The binder covers a face of a YdhG-like domain-containing protein from Acholeplasmataceae, where strands and loops present aromatic side chains among lysines and other polar groups. It is a helical minibinder of 93 residues that lays mainly its third and fourth helices against this surface. All structures and binding effects described here come from computation rather than measurement.

Target sequence: MKLNSVLEYLETLDSKTKNKIITLRNTILNFDSRITETISYNMPAYKINKAILYYFVYKNHIGIYPHGEAINYFKEELKNYKCSKGAIQIPIDDEIPLELIVKILDFNIKTLENKEL

Starting binder: QSALERLAEAVKSRIRLFRRRGVSGRRIYEFLMRALLEIRERLRRSGASEEAIELLADAFAELAEKIAEGEEDEDEEDDLDIVFQMFEWALNQ

The predicted pose of the binder on its target:
């Protein structure tokens, strides 16, 4: 199935998970007016010139993909989550840690700004 | 190290070699699309649904086009890791 929008993606989710993803989506989009939303690799993707965050819902967890630099920087805050290279697992029944996601977004945006200078 | 992790590292190593040798984007694309055929078969043998296989194949094909267009950037290997992580989590569902 090929997705053309995050709105189409949301319609693939059960209502409980969809509500959590809508809250996450709004948190991301409200953080910085430069952030644009698209589908990349069949995942909701959030970009300022380059992707700064992706997410995807799996059967038993929500995957957050903020790149490896952010995961390494926030490793202490992430110690209770399972992480892989470039990805964080949020158990499907857990609350999404929105305050930490905002810190990650801020880190990634500042990292991009420093490299563009 | 899982079989998918080994494949991801092999793909990354091959792309690095192609980039150093100046191999055309067309030939890099052909390599990646052949790798996708093997990935599809691995996913199918492992019990992934056809819907999951197509979703993952579409993600990999998008990445292959990006790599082939010669837009080398620092995110290329991160994107490979993202797509292969999708493969792994889809198989563990």
């Amino acid at each position: 199935m090929k997705l053309n929008s995050v709105l189409e993606y949301l319609e693939t989710l059960d209502s409980k998970t969809k509500n959590k993803i809508i809250t996450l989506r709004n948190t991301i989009l409200n953080f910085d007016s430069r952030i644009t939303e698209t589908i990349s690799y069949n995942m909701p993707a959030y970009k300022i010139n380059k992707a700064i965050l992706y997410y995807f819902v799996y059967k038993n967890h929500i995957g957050i993909y903020p790149h490896g630099e952010a995961i390494n920087y926030f490793k202490e805050e992430l110690k209770n989550y399972k992480c892989s290279k470039g990805a964080i697992q949020i158990p499907i029944d857990d609350e999404i840690p929105l305050e930490l996601i905002v810190k990650i977004l801020d880190f990634n945006i500042k990292t991009l700004e420093n490299k563009e200078l | 190290q899982s079989a998918l992790e080994r494949l991801a590292e092999a793909v990354k190593s091959r792309i690095r070699l192609f980039r150093r040798r100046g191999v055309s984007g067309r030939r890099i694309y052909e390599f990646l699309m052949r790798a996708l055929l093997e990935i599809r078969e691995r996913l199918r043998r492992s019990g992934a649904s056809e819907e999951a296989i197509e979703l993952l194949a579409d993600a990999f094909a998008e990445l292959a086009e990006k790599i082939a267009e010669g837009e080398e950037d620092e995110d290329e290997e991160d994107d490979l890791d993202i797509v292969f992580q999708m493969f792994e989590w889809a198989l563990n569902q």

Each candidate makes substitutions in the best design so far, initially the starting binder, and is compared with it.

Would you rate glutamate 54 to aspartate with aspartate 78 to isoleucine as positive, negative or null for affinity? Prediction: null, most likely. In helix 3, the binder's Glu54 only grazes the target's Met1, and the shorter aspartate has no lasting contact. In helix 4, Ile78 rests against the target's His67, which Asp78 only brushes. Other contacts come and go, with no apparent net benefit, and neither substitution is kept.

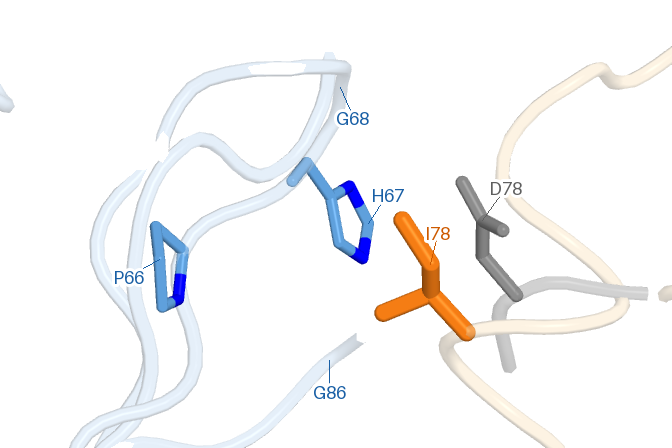
Aspartate 78 to isoleucine near the target's His67 and Gly68, with the old side chain gray, the new one orange and target residues blue. The close-ups each come from a single predicted structure, whose polar contacts are dashed; the discussion ignores those that don't recur across predictions.

Does glutamate 62 to lysine with aspartate 78 to lysine strengthen, weaken or preserve binding? Prediction: weakens it greatly. The binder's Glu62, in helix 3, hydrogen-bonds to the target's Ser40 and the backbone of Tyr41, and lysine holds neither contact. Lys78 reaches the target's His67 but brings positive charge near its Lys115. Lost bonds and repulsion could both contribute.

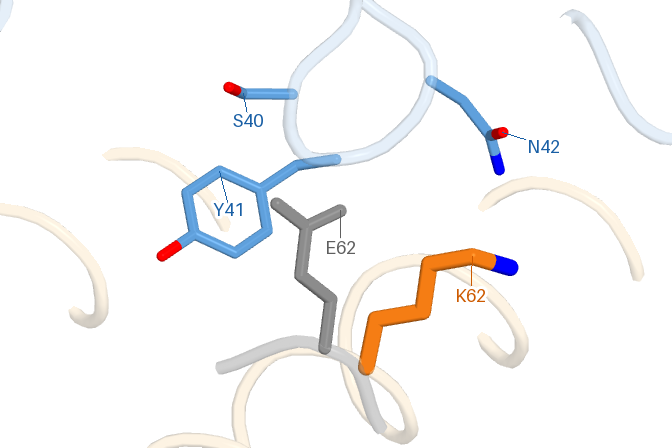
Glutamate 62 to lysine beside the target's Ser40, Tyr41 and Asn42.

Which binds more tightly, the best design so far or a candidate with glutamate 62 to isoleucine and tryptophan 89 to tyrosine? Prediction: the best design so far, by a wide margin. Isoleucine cannot make the side-chain hydrogen bonds of the binder's Glu62. Tyrosine shrinks the helix 4 ring that lies against the target's Tyr58, His61 and Tyr65. The candidate cannot be placed reliably on the target, so its new contacts are unknown.

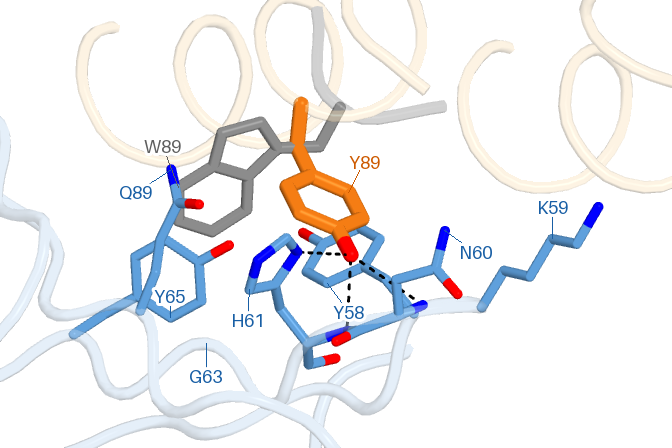
Tryptophan 89 to tyrosine, with the target's Tyr58, His61, Tyr65 and Gln89.

How does glutamate 62 to arginine with methionine 86 to leucine change affinity? Prediction: probably lowers it sharply. Arg62 gives up the glutamate's hydrogen bonds and sits near the like charge of the target's Lys2. In helix 4, Leu86 keeps the methionine's contact with the target's Met43 and adds Tyr58. The binder's Glu62 looks valuable, although every replacement comes with a second substitution.

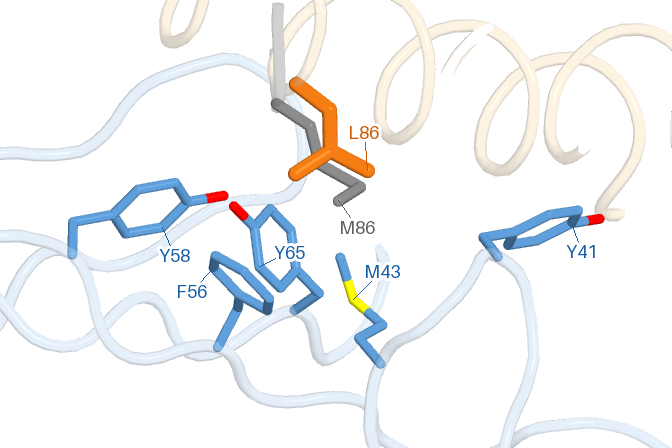
Methionine 86 to leucine near the target's Met43, Phe56 and Tyr58.

Would dropping glutamate 9 to proline from the panel mean missing a better binder? Prediction: no, binding declines. The binder's Glu9 forms a salt bridge from helix 1 to the target's Lys85. Proline loses it and, lacking a backbone amide hydrogen, may also disturb the helix.

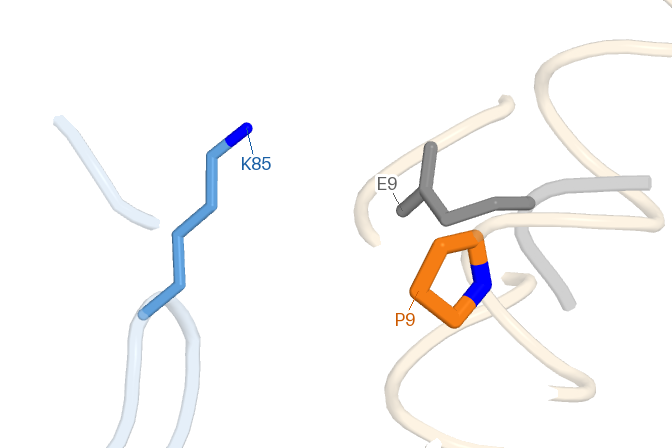
Glutamate 9 to proline opposite the target's Lys85.

Is leucine 55 to asparagine with leucine 63 to isoleucine positive, negative or null for affinity? Prediction: negative, most likely. Both positions lie in helix 3. The binder's Leu55 nestles against the target's Asn42 and Phe56, with a backbone hydrogen bond to Asn42. Asparagine trades these for a bond to the backbone of the target's Met1. Ile63 touches the target's Tyr41 as leucine does, so lost hydrophobic contact at 55 is the likelier explanation.

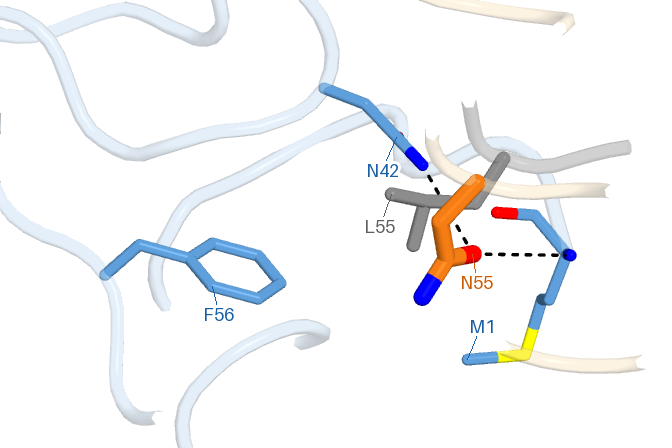
Leucine 55 to asparagine among the target's Met1, Asn42 and Phe56.

What is your best estimate for leucine 55 to phenylalanine with glutamate 72 to aspartate: stronger, weaker or unchanged binding? Prediction: stronger. The binder's Phe55 keeps the leucine's contacts, and its broader ring also reaches the target's Met1 and Leu3. In the loop before helix 4, Asp72 forms a salt bridge with the target's Lys50, where Glu72 has no stable partner. Either could help, and both are carried forward in the new best design so far.

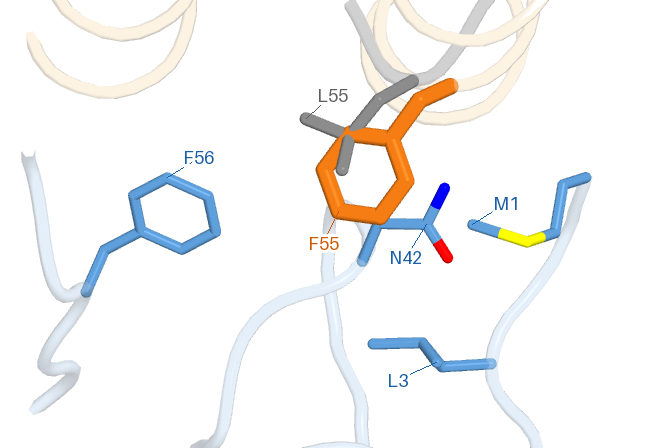
Leucine 55 to phenylalanine among the target's Met1, Leu3, Asn42 and Phe56.

Compare alanine 59 to isoleucine with the best design so far: which binds more tightly? Prediction: the best design so far, by a long way. The binder's Ala59, in helix 3, sits against the target's Tyr41. With isoleucine, the binder adopts a different pose, and this residue meets the target's Tyr65 instead. The original site probably lacks room for a branched side chain.

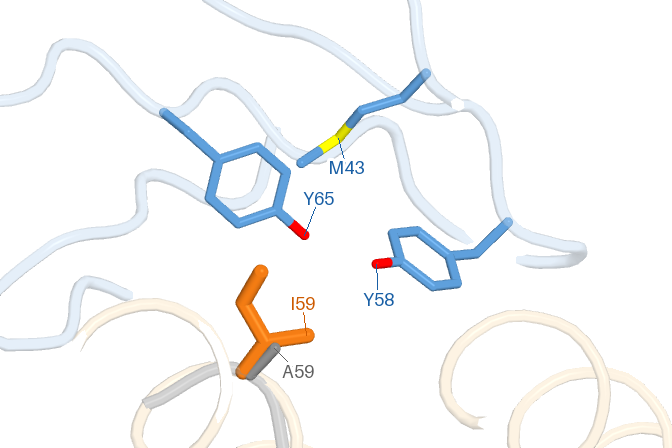
Alanine 59 to isoleucine, with the old binder laid onto the new pose, near the target's Met43, Tyr58 and Tyr65.

What does phenylalanine 55 to proline with alanine 59 to glutamine do to affinity? Prediction: probably lowers it a great deal. No dependable pose emerges, so any explanation rests on chemistry. Proline removes the ring that meets the target's Asn42 and Phe56 and may kink helix 3, while glutamine may crowd the target's Tyr41.

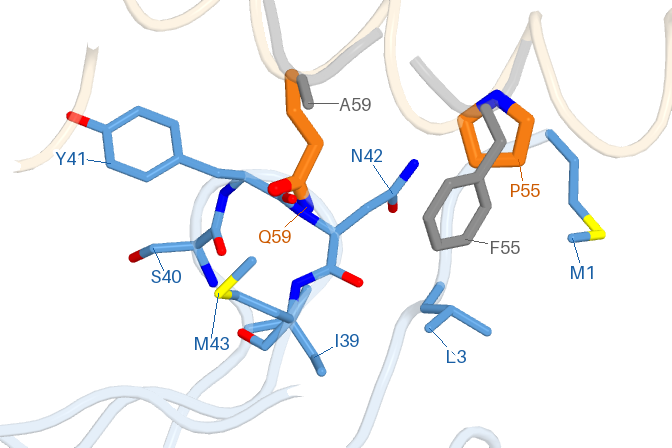
Phenylalanine 55 to proline and alanine 59 to glutamine, laid onto the earlier design's pose, near the target's Met1, Tyr41 and Asn42.

If we skip glutamate 51 to aspartate with alanine 59 to glycine, do we miss a better binder? Prediction: no, this candidate binds less well. In helix 3, Asp51 loses the glutamate's faint contact with the target's Met1. Gly59 only skims the target's Tyr41 and Asn42. Removing alanine's methyl group plausibly loosens the fit and makes the helix more flexible, though the pairing leaves the cause open.

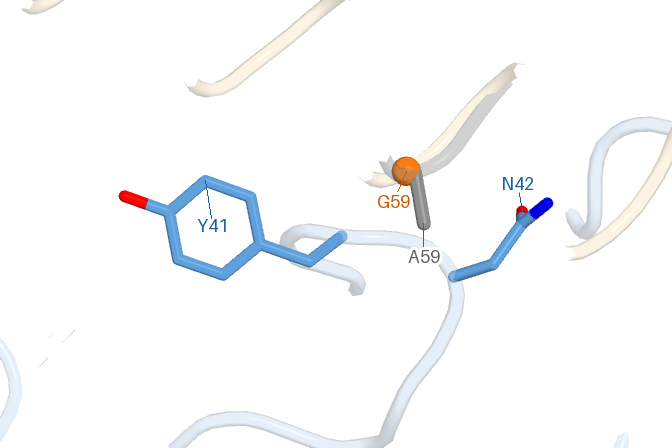
Alanine 59 to glycine beside the target's Tyr41 and Asn42.

How would you rate alanine 59 to methionine for affinity: positive, negative or null? Prediction: strongly negative, most likely. Methionine still touches the target's Tyr41, but the binder shifts. Its Phe55 leaves the target's Leu3, and its Asp58 loses a hydrogen bond to the backbone of the target's Met1. Even a flexible side chain seems too large here.

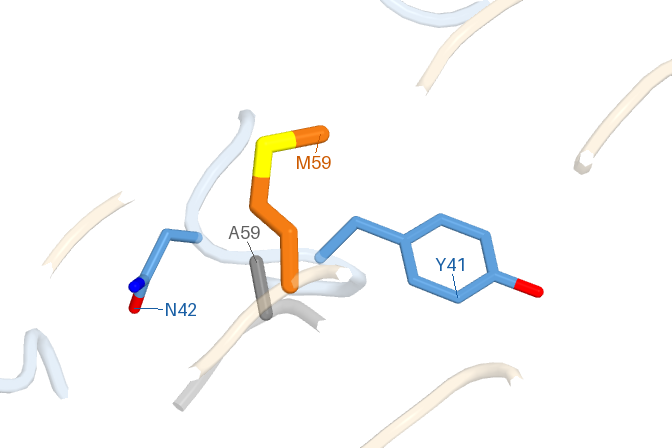
Alanine 59 to methionine beside the target's Tyr41 and Asn42.

Does glutamine 85 to serine with alanine 90 to methionine strengthen, weaken or preserve binding? Prediction: strengthens it, by this estimate. Both lie in helix 4. Ser85 gives up the glutamine's hydrogen bond to the target's Tyr65 and makes only light contacts. Met90 reaches the target's Tyr58, where alanine has no lasting contact, and the binder's Asp79 gains a hydrogen bond to the target's His67. Methionine suits an aromatic ring, but its contribution cannot be separated from the serine's. Both join the best design so far.

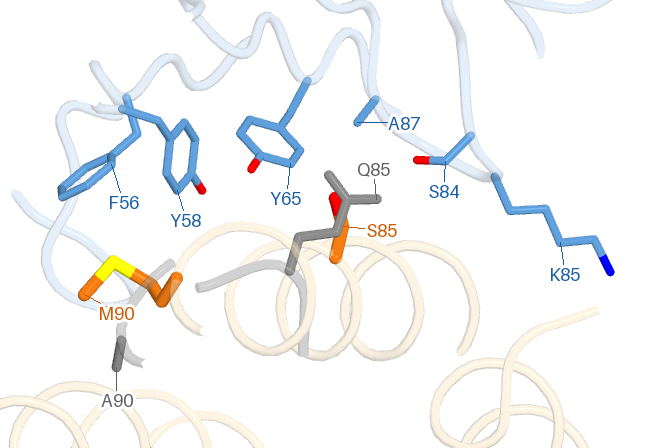
Glutamine 85 to serine and alanine 90 to methionine, with the target's Tyr58, Tyr65, Ser84 and Ala87.

Between a candidate with tryptophan 89 to aspartate and the best design so far, which binds more tightly? Prediction: the candidate. The binder's Trp89 leans on the target's Tyr58, His61 and Gln89 without hydrogen bonding. Aspartate stays against Tyr58 and His61 and forms hydrogen bonds to the target's His61, Tyr65 and Gln89. These polar groups seem better served by a compact carboxylate than by a large ring. This single substitution is carried forward.

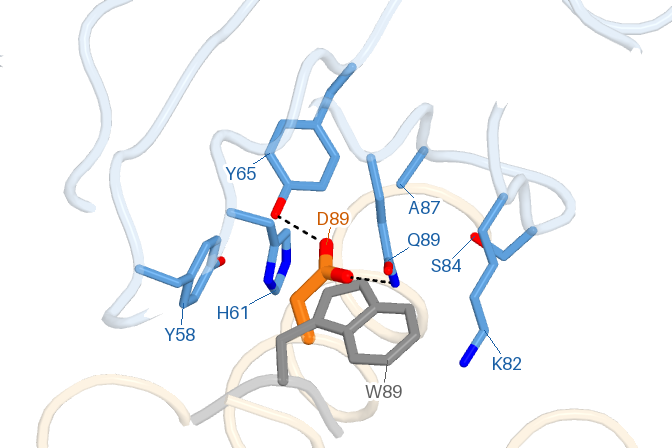
Tryptophan 89 to aspartate among the target's Tyr58, His61, Tyr65 and Gln89.

How does affinity respond to aspartate 78 to valine with isoleucine 82 to tyrosine? Prediction: it probably falls steeply. Val78 still touches the target's His67 but loses the aspartate's hydrogen bond to the Gly68 backbone. One turn along helix 4, Tyr82 keeps the isoleucine's contacts with the target's Tyr54, Tyr65 and His67 and bonds to the Ala51 backbone. However, the binder's Phe55 leaves the target's Asn42 and Phe56, suggesting that the added bulk may displace helix 3.

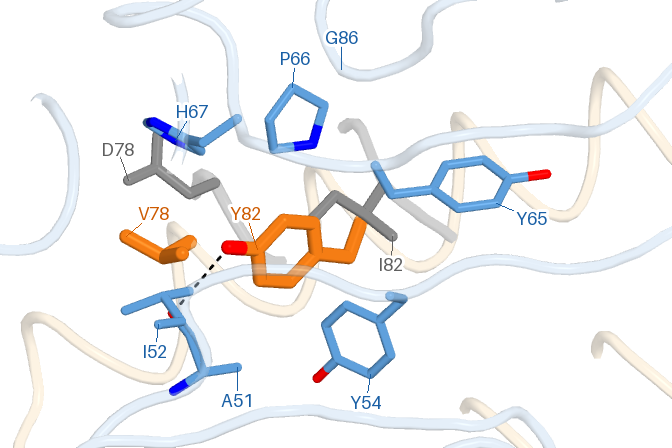
Isoleucine 82 to tyrosine and aspartate 78 to valine, near the target's Ala51, Tyr54, Tyr65 and His67.

Would leaving out alanine 59 to tryptophan with aspartate 81 to glycine cost us a better binder? Prediction: no, binding declines markedly. Trp59 touches the target's Tyr41 and Met43 and bonds to the Tyr41 backbone, but the binder's Phe55 loses its hold on the target's Asn42. Gly81 gives up the aspartate's contact with the target's Lys85 and may loosen helix 4. The result fits crowding at 59, though glycine could share the blame.

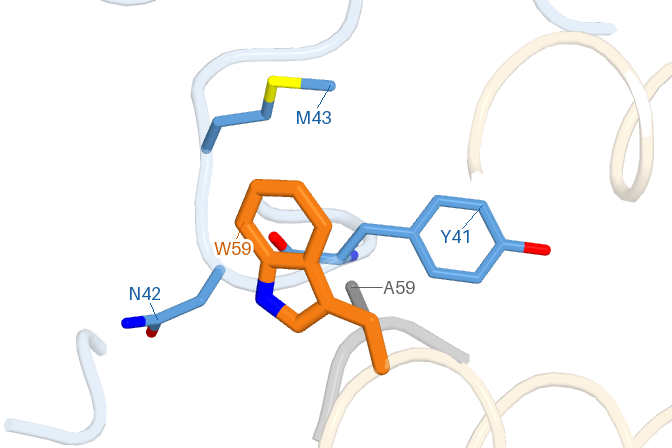
Alanine 59 to tryptophan beside the target's Tyr41, Asn42 and Met43.

For affinity, is isoleucine 82 to alanine positive, negative or null? Prediction: negative, most likely. The binder's Ala82 still meets the target's Tyr54 and Tyr65 but no longer reaches His67. Hydrogen bonds to the target's Ser40 and His67 also disappear elsewhere. Isoleucine seems to fill this aromatic hollow more completely.

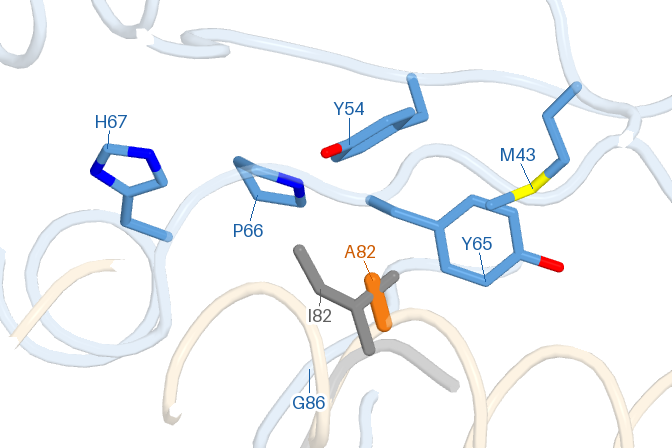
Isoleucine 82 to alanine among the target's Tyr54, Tyr65 and His67.

Would you expect aspartate 75 to glutamate to strengthen, weaken or preserve binding? Prediction: preserves it, by this estimate. Early in helix 4, both side chains lie against the target's Lys50 and His67, but only aspartate forms a salt bridge with Lys50. That bridge may matter little while the negative charge stays nearby. The substitution is not kept.

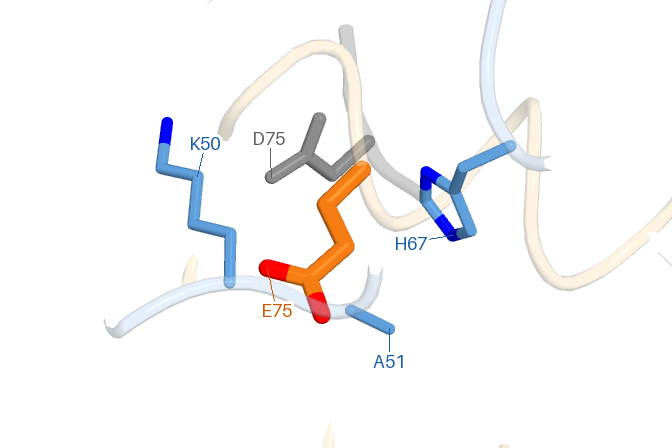
Aspartate 75 to glutamate beside the target's Lys50 and His67.

Set aspartate 75 to glutamate with aspartate 78 to asparagine against the best design so far: which binds more tightly? Prediction: neither; they look equivalent. The binder's Glu75 touches the target's Lys50, again without a salt bridge. Asn78 hydrogen-bonds to the target's His67 instead of the Gly68 backbone, apparently an even trade. Neither substitution is kept.

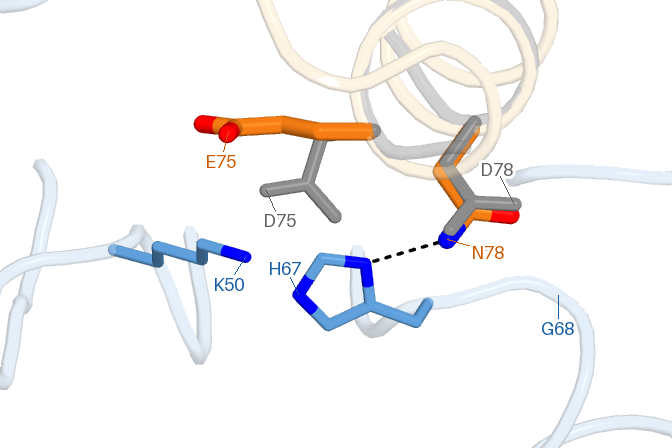
Aspartate 75 to glutamate and aspartate 78 to asparagine, near the target's Lys50, His67 and Gly68.

The overall best design combines leucine 55 to phenylalanine, glutamate 72 to aspartate, glutamine 85 to serine, tryptophan 89 to aspartate and alanine 90 to methionine. It is predicted to bind far better than the starting binder, and its interface is modelled with confidence.

Final binder: QSALERLAEAVKSRIRLFRRRGVSGRRIYEFLMRALLEIRERLRRSGASEEAIEFLADAFAELAEKIAEGEDDEDEEDDLDIVFSMFEDMLNQ

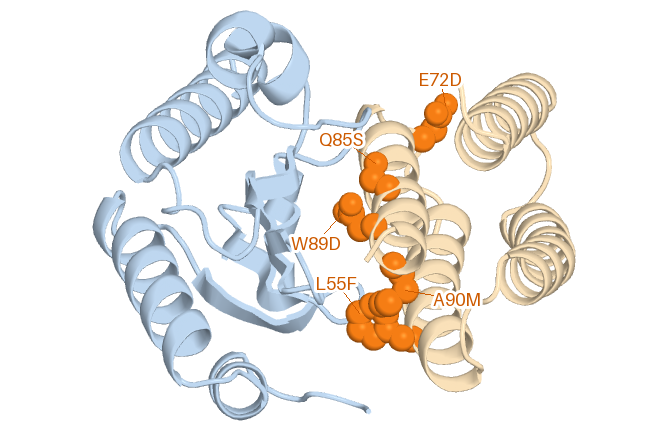
The whole final complex, with the target pale blue, the binder pale orange and side chains that differ from the start as orange spheres.

Along the binder's helix 3, the predictions favor a large hydrophobic side chain at 55 against the target's Asn42 and Phe56, alanine at 59 against Tyr41, and glutamate at 62 for Ser40 and the Tyr41 backbone. Along helix 4, they favor isoleucine at 82 among the target's Tyr54, Tyr65 and His67, and aspartate at 89 to bond with His61, Tyr65 and Gln89. Serine at 85 and methionine at 90 are supported only as a pair, as are phenylalanine at 55 and aspartate at 72. Glutamate at 9 suits the target's Lys85, while binder positions 75 and 78 tolerate some variation.

The predictions argue against anything larger than alanine at 59, alanine at 82 and proline at 9. With less certainty, because these come in pairs, they also disfavor glycine at 59, asparagine or proline at 55, tyrosine at 82, and positive charge at 62 or 78 near the target's lysines.